Q: The target is an HTH cro/C1-type domain-containing protein, and the site mixes leucines and alanines with charged side chains and exposed loop backbone. How does a nanobody cover the greasy parts while satisfying the polar ones?

Target: MSERLANSLKDERARLNLTQADLATLVGVSRKTINTVENEVFVPSALLALKLAAALGKPVEAVFRVEYG

Starting nanobody: QVQLVESGGGLVQPGGSLRLSCAASGFTVSSNLMTWVRQAPGKGPEWIAVIFSSGKTTRTDSTKGRFTISRDNAKNTLYLQMTSLKPEDTALYYCAKQLILASIGEYRGPGTQVTVSS

Predicted starting complex, target first:
Amino acid sequence: MSERLANSLKDERARLNLTQADLATLVGVSRKTINTVENEVFVPSALLALKLAAALGKPVEAVFRVEYG
Amino acid sequence: QVQLVESGGGLVQPGGSLRLSCAASGFTVSSNLMTWVRQAPGKGPEWIAVIFSSGKTTRTDSTKGRFTISRDNAKNTLYLQMTSLKPEDTALYYCAKQLILASIGEYRGPGTQVTVSS
């Protein structure tokens, strides 16, 4: 049984009309960082996850979740 | 020296409108991401609207489209047009350079109070 950190980044940033580059600017990281987190290539630190959720106006558990597969 | 000074707050009746201003010095508003944030008594800071250096804007869902950010590049000034004001909009409103969520926005103004009450 494997676990992963799933996210709603694509849907949440679309709700606010934000590109990956826009969200990157809001949280102070590169666009590549947003892309790799969104596509589950990179698991963000707790700090980055909290910043992303706050930038999207949502609690962290509404944006990120552990999934088991 | 970076400085931001907000103005335009005050007491307003429910349903009323206000335009807040944020005069910036020491940097160029149009070259930066600029944000309006509010903080109600006993609550954490809540971002309201942002304008990117490109001129693109976005705003939080919680205000339901009633607030519009804009800027005047010739005056180096940021604006927040507030309409259909409700008592829950009562808060200290301030502008910030770059940081949406820094409860510690490194460059923010002292804020202007908006009070919505009959």
């Amino acid at each position: 049984m494997s676990e992963r950190l799933a996210n709603s980044l694509k849907d949440e940033r679309a709700r606010l009309n934000l590109t990956q580059a826009d969200l990157a600017t809001l949280v102070g990281v590169s666009r590549k960082t947003i892309n790799t987190v969104e596509n589950e290539v990179f698991v963000p630190s707790a700090l980055l996850a909290l910043k992303l959720a706050a930038a999207l106006g949502k609690p962290v558990e509404a944006v990120f979740r552990v999934e088991y597969g | 020296q970076v400085q931001l000074v907000e103005s335009g707050g005050g007491l307003v009746q429910p349903g009323g409108s206000l335009r807040l201003s944020c005069a910036a010095s020491g940097f160029t508003v149009s070259s930066n991401l600029m944000t309006w944030v509010r903080q109600a008594p006993g609550k954490g800071p809540e971002w309201i609207a942002v304008i990117f250096s490109s001129g693109k804007t976005t705003r939080t869902d919680s205000t339901k489209g009633r607030f519009t950010i804009s800027r005047d590049n010739a005056k180096n000034t940021l604006y927040l047009q507030m309409t259909s004001l409700k008592p829950e909009d009562t808060a200290l409103y301030y502008c910030a350079k770059q940081l949406i969520l820094a409860s510690i926005g490194e460059y923010r103004g002292p804020g202007t109070q908006v009070t919505v009450s009959s």

A: Numbering runs sequentially along each chain, not by an antibody scheme. The binder starts with Leu33, Trp47, Phe52 and Leu101 against the target's helices, while its Lys56, Thr58 and Asp61 make polar contacts. Every structure and binding outcome here is computed, not measured.

Q: Does Lys56 to Tyr, in CDR2, weaken or strengthen the association?

A: It is predicted to weaken it. Lys56 forms a salt bridge with target Asp22 and a hydrogen bond to the backbone of target Asn17. Tyrosine lacks the charge, which may be why this candidate has no reliable pose. The starting design remains the template, the best design so far.

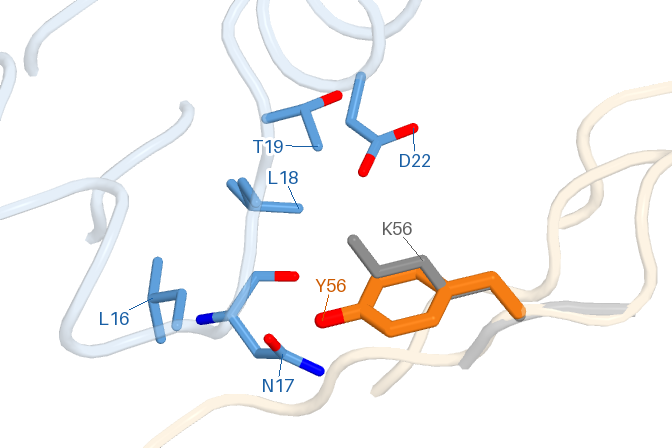
Lys56 to Tyr is overlaid on the earlier pose near target Asn17 and Asp22, with the old side chain gray, the new one orange and target residues blue. These views use one predicted model apiece and draw its polar contacts as dashes; the description keeps to bonds found in a majority of the models.

Q: How does Arg59 to Lys compare with the template in affinity?

A: It matches closely in the prediction and is not kept. Either side chain at this CDR2 position only grazes target Leu16, and the charge is preserved.

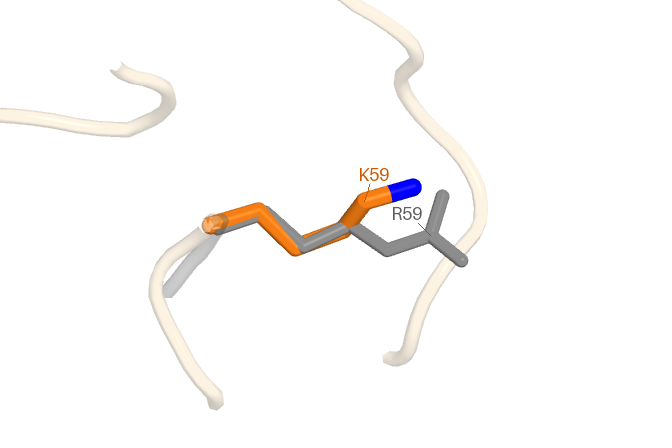
Arg59 to Lys is shown with no target residue close enough to draw.

Q: Tighter or looser binding after Phe52 to Asp, also in CDR2?

A: Much looser, as modelled. The ring rests against target Leu18 and Asp22, whereas the candidate cannot be placed with confidence. Aspartate removes nonpolar surface and may also repel that Asp22.

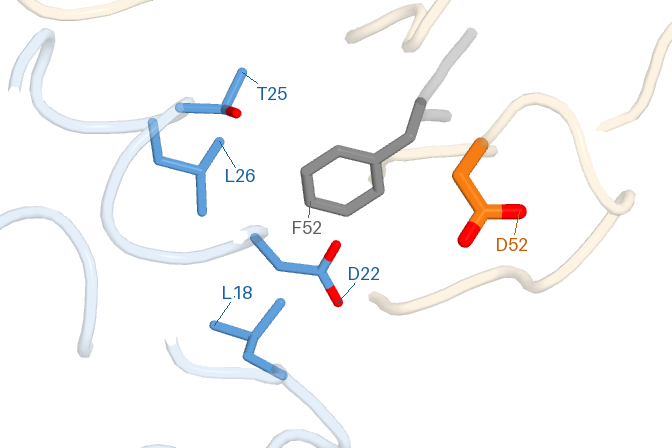
Phe52 to Asp is shown with target Leu18, Asp22, Thr25 and Leu26.

Q: Tell me whether Phe52 to Lys affects binding.

A: It seems to: predicted binding weakens. Lysine could in principle pair with target Asp22, but no dependable pose emerges. A flexible, charged chain is probably a poor substitute for a ring against target Leu18.

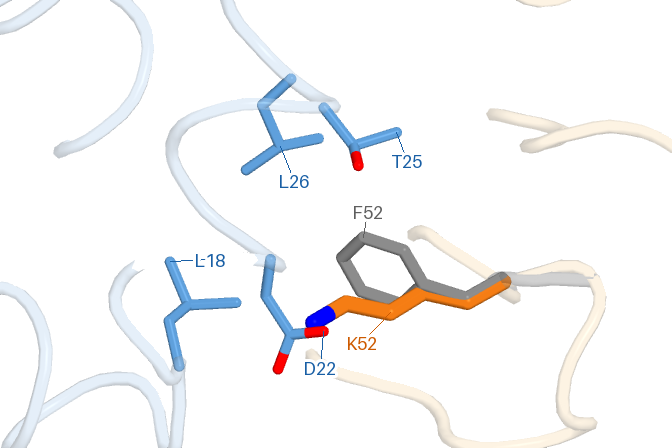
Phe52 to Lys is overlaid on the earlier pose beside target Leu18, Asp22, Thr25 and Leu26.

Q: Up, down or flat: how does Phe52 to Pro affect binding?

A: Down, by prediction, and the binder's placement becomes uncertain. Proline likely cannot reach across target Leu18 and Asp22 as phenylalanine does, and it may distort the CDR2 backbone.

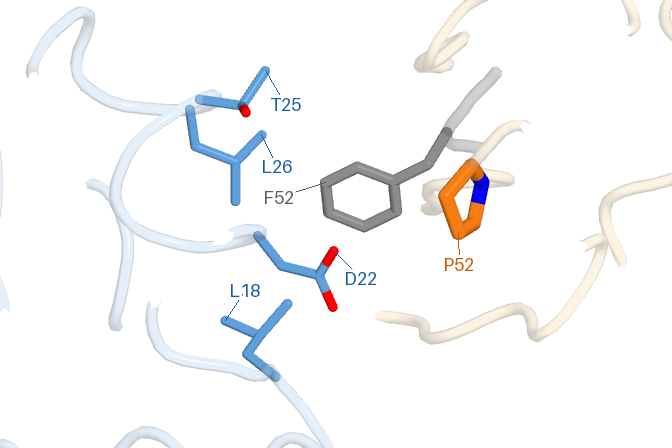
Phe52 to Pro appears beside target Leu18, Asp22, Thr25 and Leu26.

Q: Does Ile100 to Val, in CDR3, weaken or strengthen the association?

A: It is predicted to do neither, so isoleucine stays. Neither residue holds a consistent target contact in this comparison, and valine preserves the branched, nonpolar character.

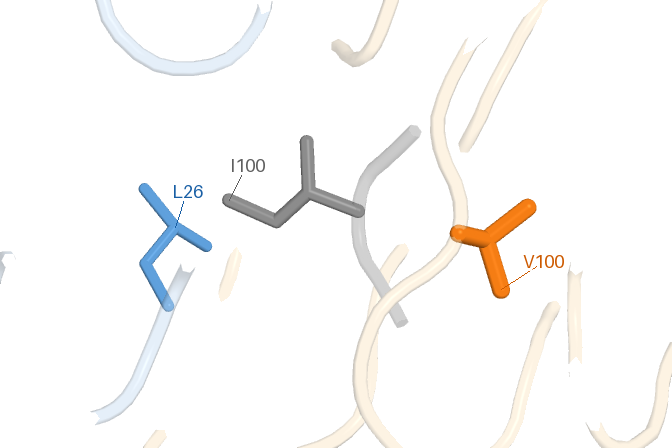
Ile100 to Val is shown near target Leu26.

Q: How does Leu33 to Phe, in CDR1, compare with the template?

A: It outperforms the template in predicted affinity. Both residues lie against target Thr25 and Leu26, so the gain may come from a broader, flatter side chain covering the same patch more fully. Phe33 is carried forward.

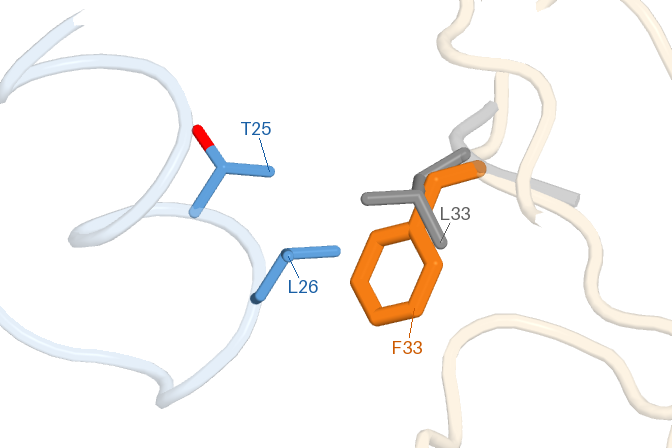
Leu33 to Phe is shown with target Thr25 and Leu26.

Q: Tighter or looser after Ser103 to Ile, in CDR3?

A: Neither, really, in the model. Serine has no regular partner on the target, while isoleucine reaches target Lys51. An added contact need not be an improvement, and Ser103 stays.

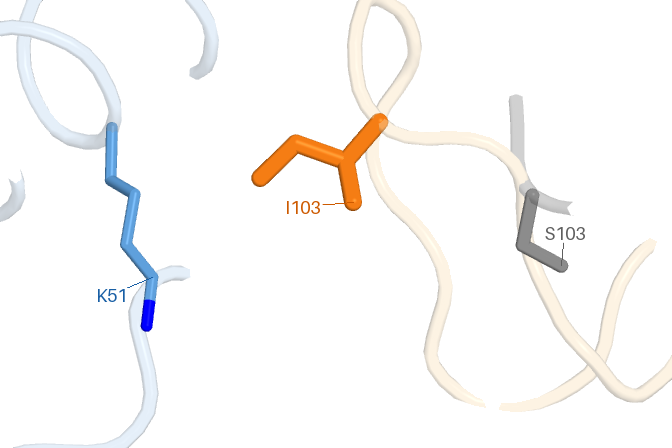
Ser103 to Ile appears near target Lys51, with the old binder overlaid on the new pose.

Q: Tell me whether Leu101 to Ile affects binding.

A: It seems to: computed binding improves. In the current template this CDR3 leucine sits against target Ala54, and isoleucine does too. Branching nearer the backbone may fit better or steady the loop, though the contacts don't settle it. Ile101 joins Phe33 in the template.

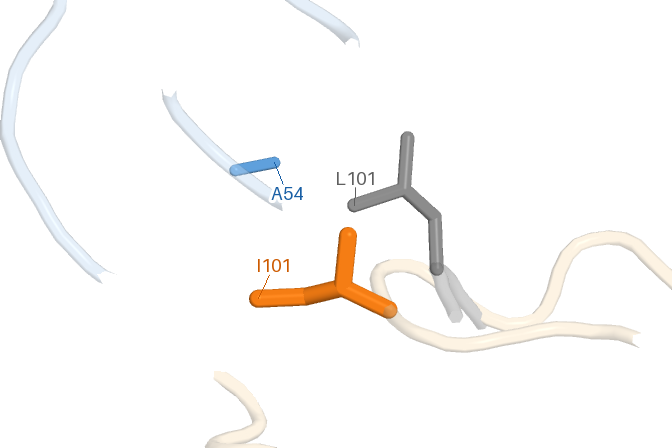
Leu101 to Ile is shown beside target Ala54.

Q: Up, down or flat for Gly105 to Arg?

A: Sharply down, as predicted. Neither residue keeps in touch with the target, so contacts don't explain the loss. CDR3 may need glycine's small size or backbone freedom here.

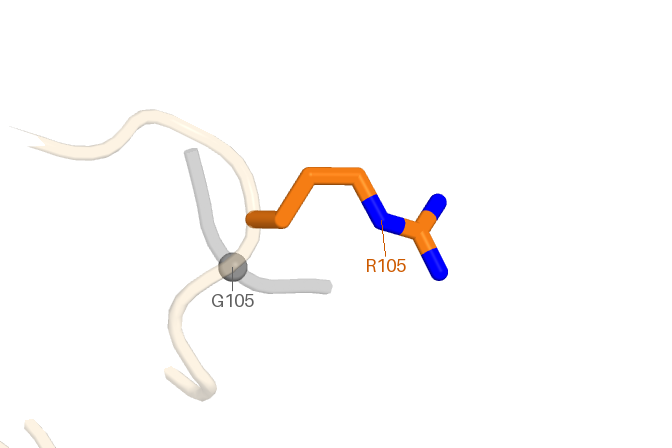
Gly105 to Arg appears with no target residue within drawing range.

Q: Does Ile104 to Thr weaken or strengthen the association?

A: It greatly weakens the modelled association. This CDR3 position has no stable target contact before or after, leaving the cause unclear. Isoleucine might support the loop through nonpolar packing within the binder.

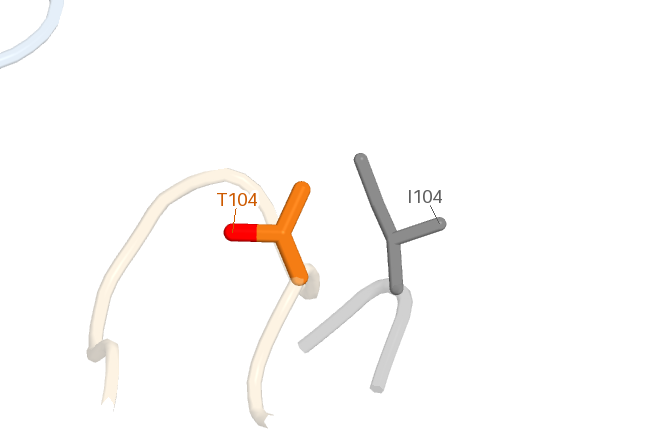
Ile104 to Thr is shown with the old binder overlaid on the new pose and no target residue near enough to draw.

Q: How does Ile100 to Ser compare with the template?

A: It falls far short in predicted affinity. In this template, Ile100 nestles against target Leu26 and Ala55, while serine meets target Val27 instead. Binder Ile101 gains packing and a backbone hydrogen bond with target Leu26, and binder Ala102 reaches target Lys51, but these do not compensate. Since valine is tolerated in the earlier template, position 100 probably needs a nonpolar side chain.

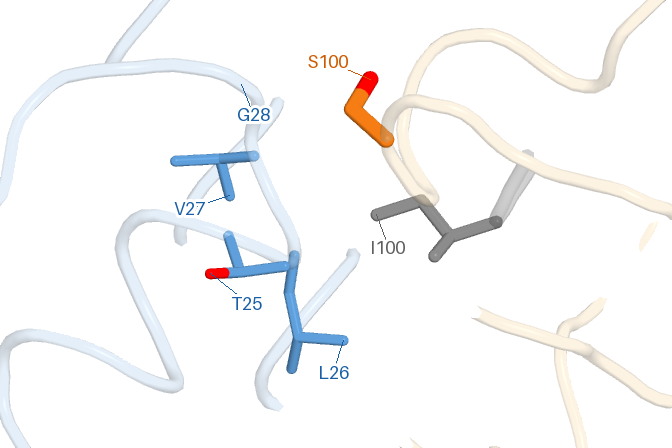
Ile100 to Ser appears with target Thr25, Leu26, Val27 and Gly28, with the old binder overlaid on the new pose.

Q: Tighter or looser after taking Phe33 back to Leu?

A: Much looser, by prediction. Leucine still meets target Thr25 and Leu26, and binder Leu99 picks up a contact with that Leu26. The reversal supports the idea that the ring covers this patch better, so Phe33 stays.

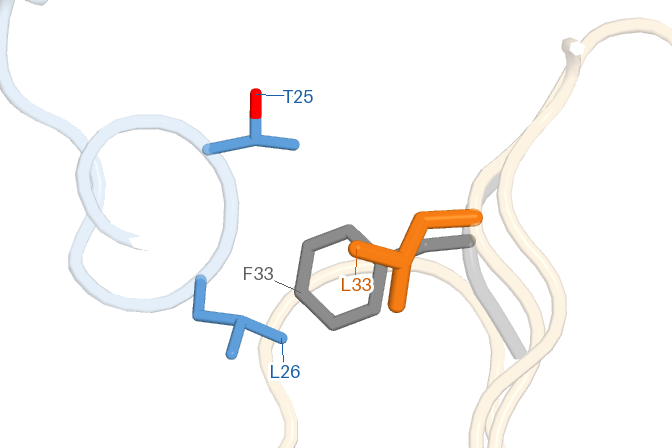
Phe33 to Leu is shown with target Thr25 and Leu26.

Q: Tell me whether Phe52 to Tyr affects binding.

A: It seems to: predicted binding weakens greatly. Phe52 now spans target Leu18, Asp22, Thr25 and Leu26, while the candidate has no trustworthy pose. Tyrosine adds only a hydroxyl, which suggests that the spot lacks room for it or penalizes burying a polar group.

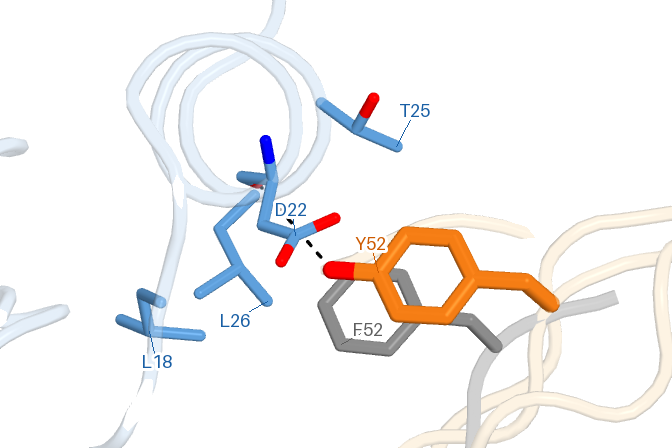
Phe52 to Tyr appears among target Leu18, Asp22, Thr25 and Leu26.

Q: Up, down or flat for Phe52 to Asn?

A: Far down in the model, with no well-defined placement. A small polar amide probably cannot replace the ring against target Leu18 and Leu26. Asparagine is neutral, so charge alone cannot explain this position's sensitivity.

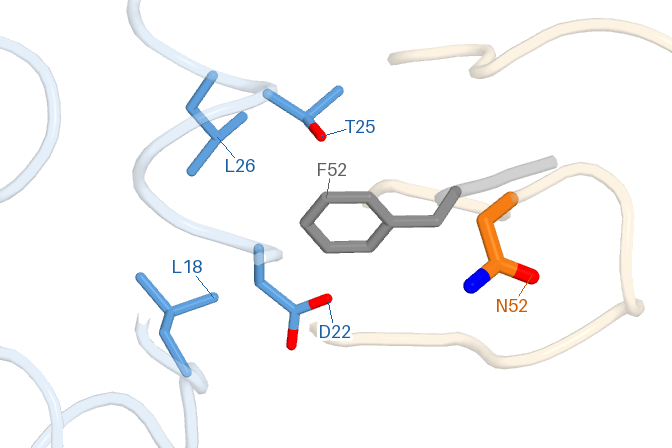
Phe52 to Asn is shown with target Leu18, Asp22, Thr25 and Leu26.

Q: Does Gln98 to Asp, in CDR3, weaken or strengthen the association?

A: It is predicted to strengthen it, and Asp98 enters the template. Neither residue engages the target consistently, so the contacts offer no explanation. An effect on loop shape or overall charge is possible.

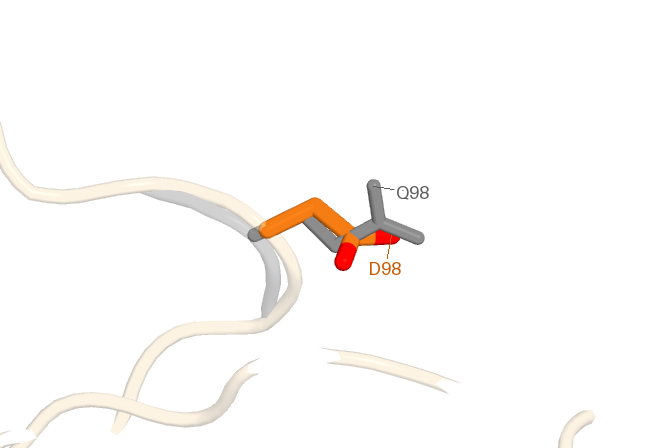
Gln98 to Asp is shown with no target residue close enough to draw.

Q: Which design is best overall?

A: The one combining Leu33 to Phe, Leu101 to Ile and Gln98 to Asp. Its predicted binding is far better than the starting nanobody's, and its interface is modelled with confidence.

Final nanobody: QVQLVESGGGLVQPGGSLRLSCAASGFTVSSNFMTWVRQAPGKGPEWIAVIFSSGKTTRTDSTKGRFTISRDNAKNTLYLQMTSLKPEDTALYYCAKDLIIASIGEYRGPGTQVTVSS

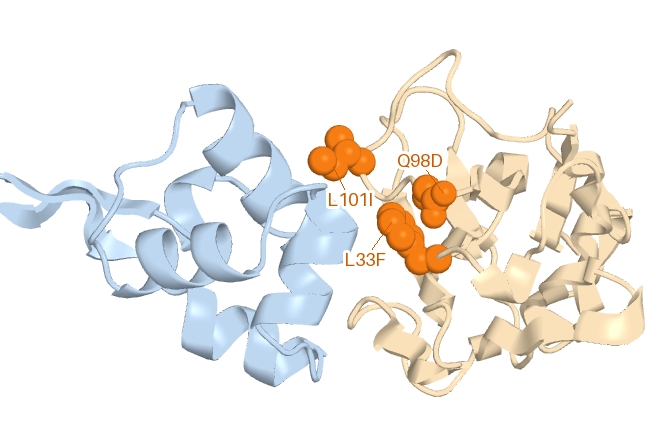
The final complex shows the target in pale blue and the binder in pale orange, with the side chains that differ from the start as orange spheres.

Q: What does this target want from a binder?

A: The predictions favor closely fitted nonpolar side chains on its helices. Binder Phe33 covers target Thr25 and Leu26, and binder Phe52 shares that patch while extending to target Leu18 and Asp22. In CDR3 they favor branched, nonpolar residues: Ile100 against target Leu26 and Ala55, and Ile101 against target Lys51 and Ala54.

They also favor lysine at binder position 56, pairing with target Asp22 and bonding to the backbone of target Asn17. Binder Thr58 bonds to the backbone of target Leu16, and binder Asp61 pairs with target Arg15. Framework Trp47 covers target Leu16 and Ala55 and bonds to the backbone of target Ala54. No mutation tests those three binder residues, so their value is inferred from the structure.

Away from steady contact, the predictions favor Asp98, Ile104 and Gly105 in the binder. They argue against replacing Phe52, even with tyrosine, shrinking Phe33 to leucine, putting small polar residues at 100 or 104, or placing arginine at 105.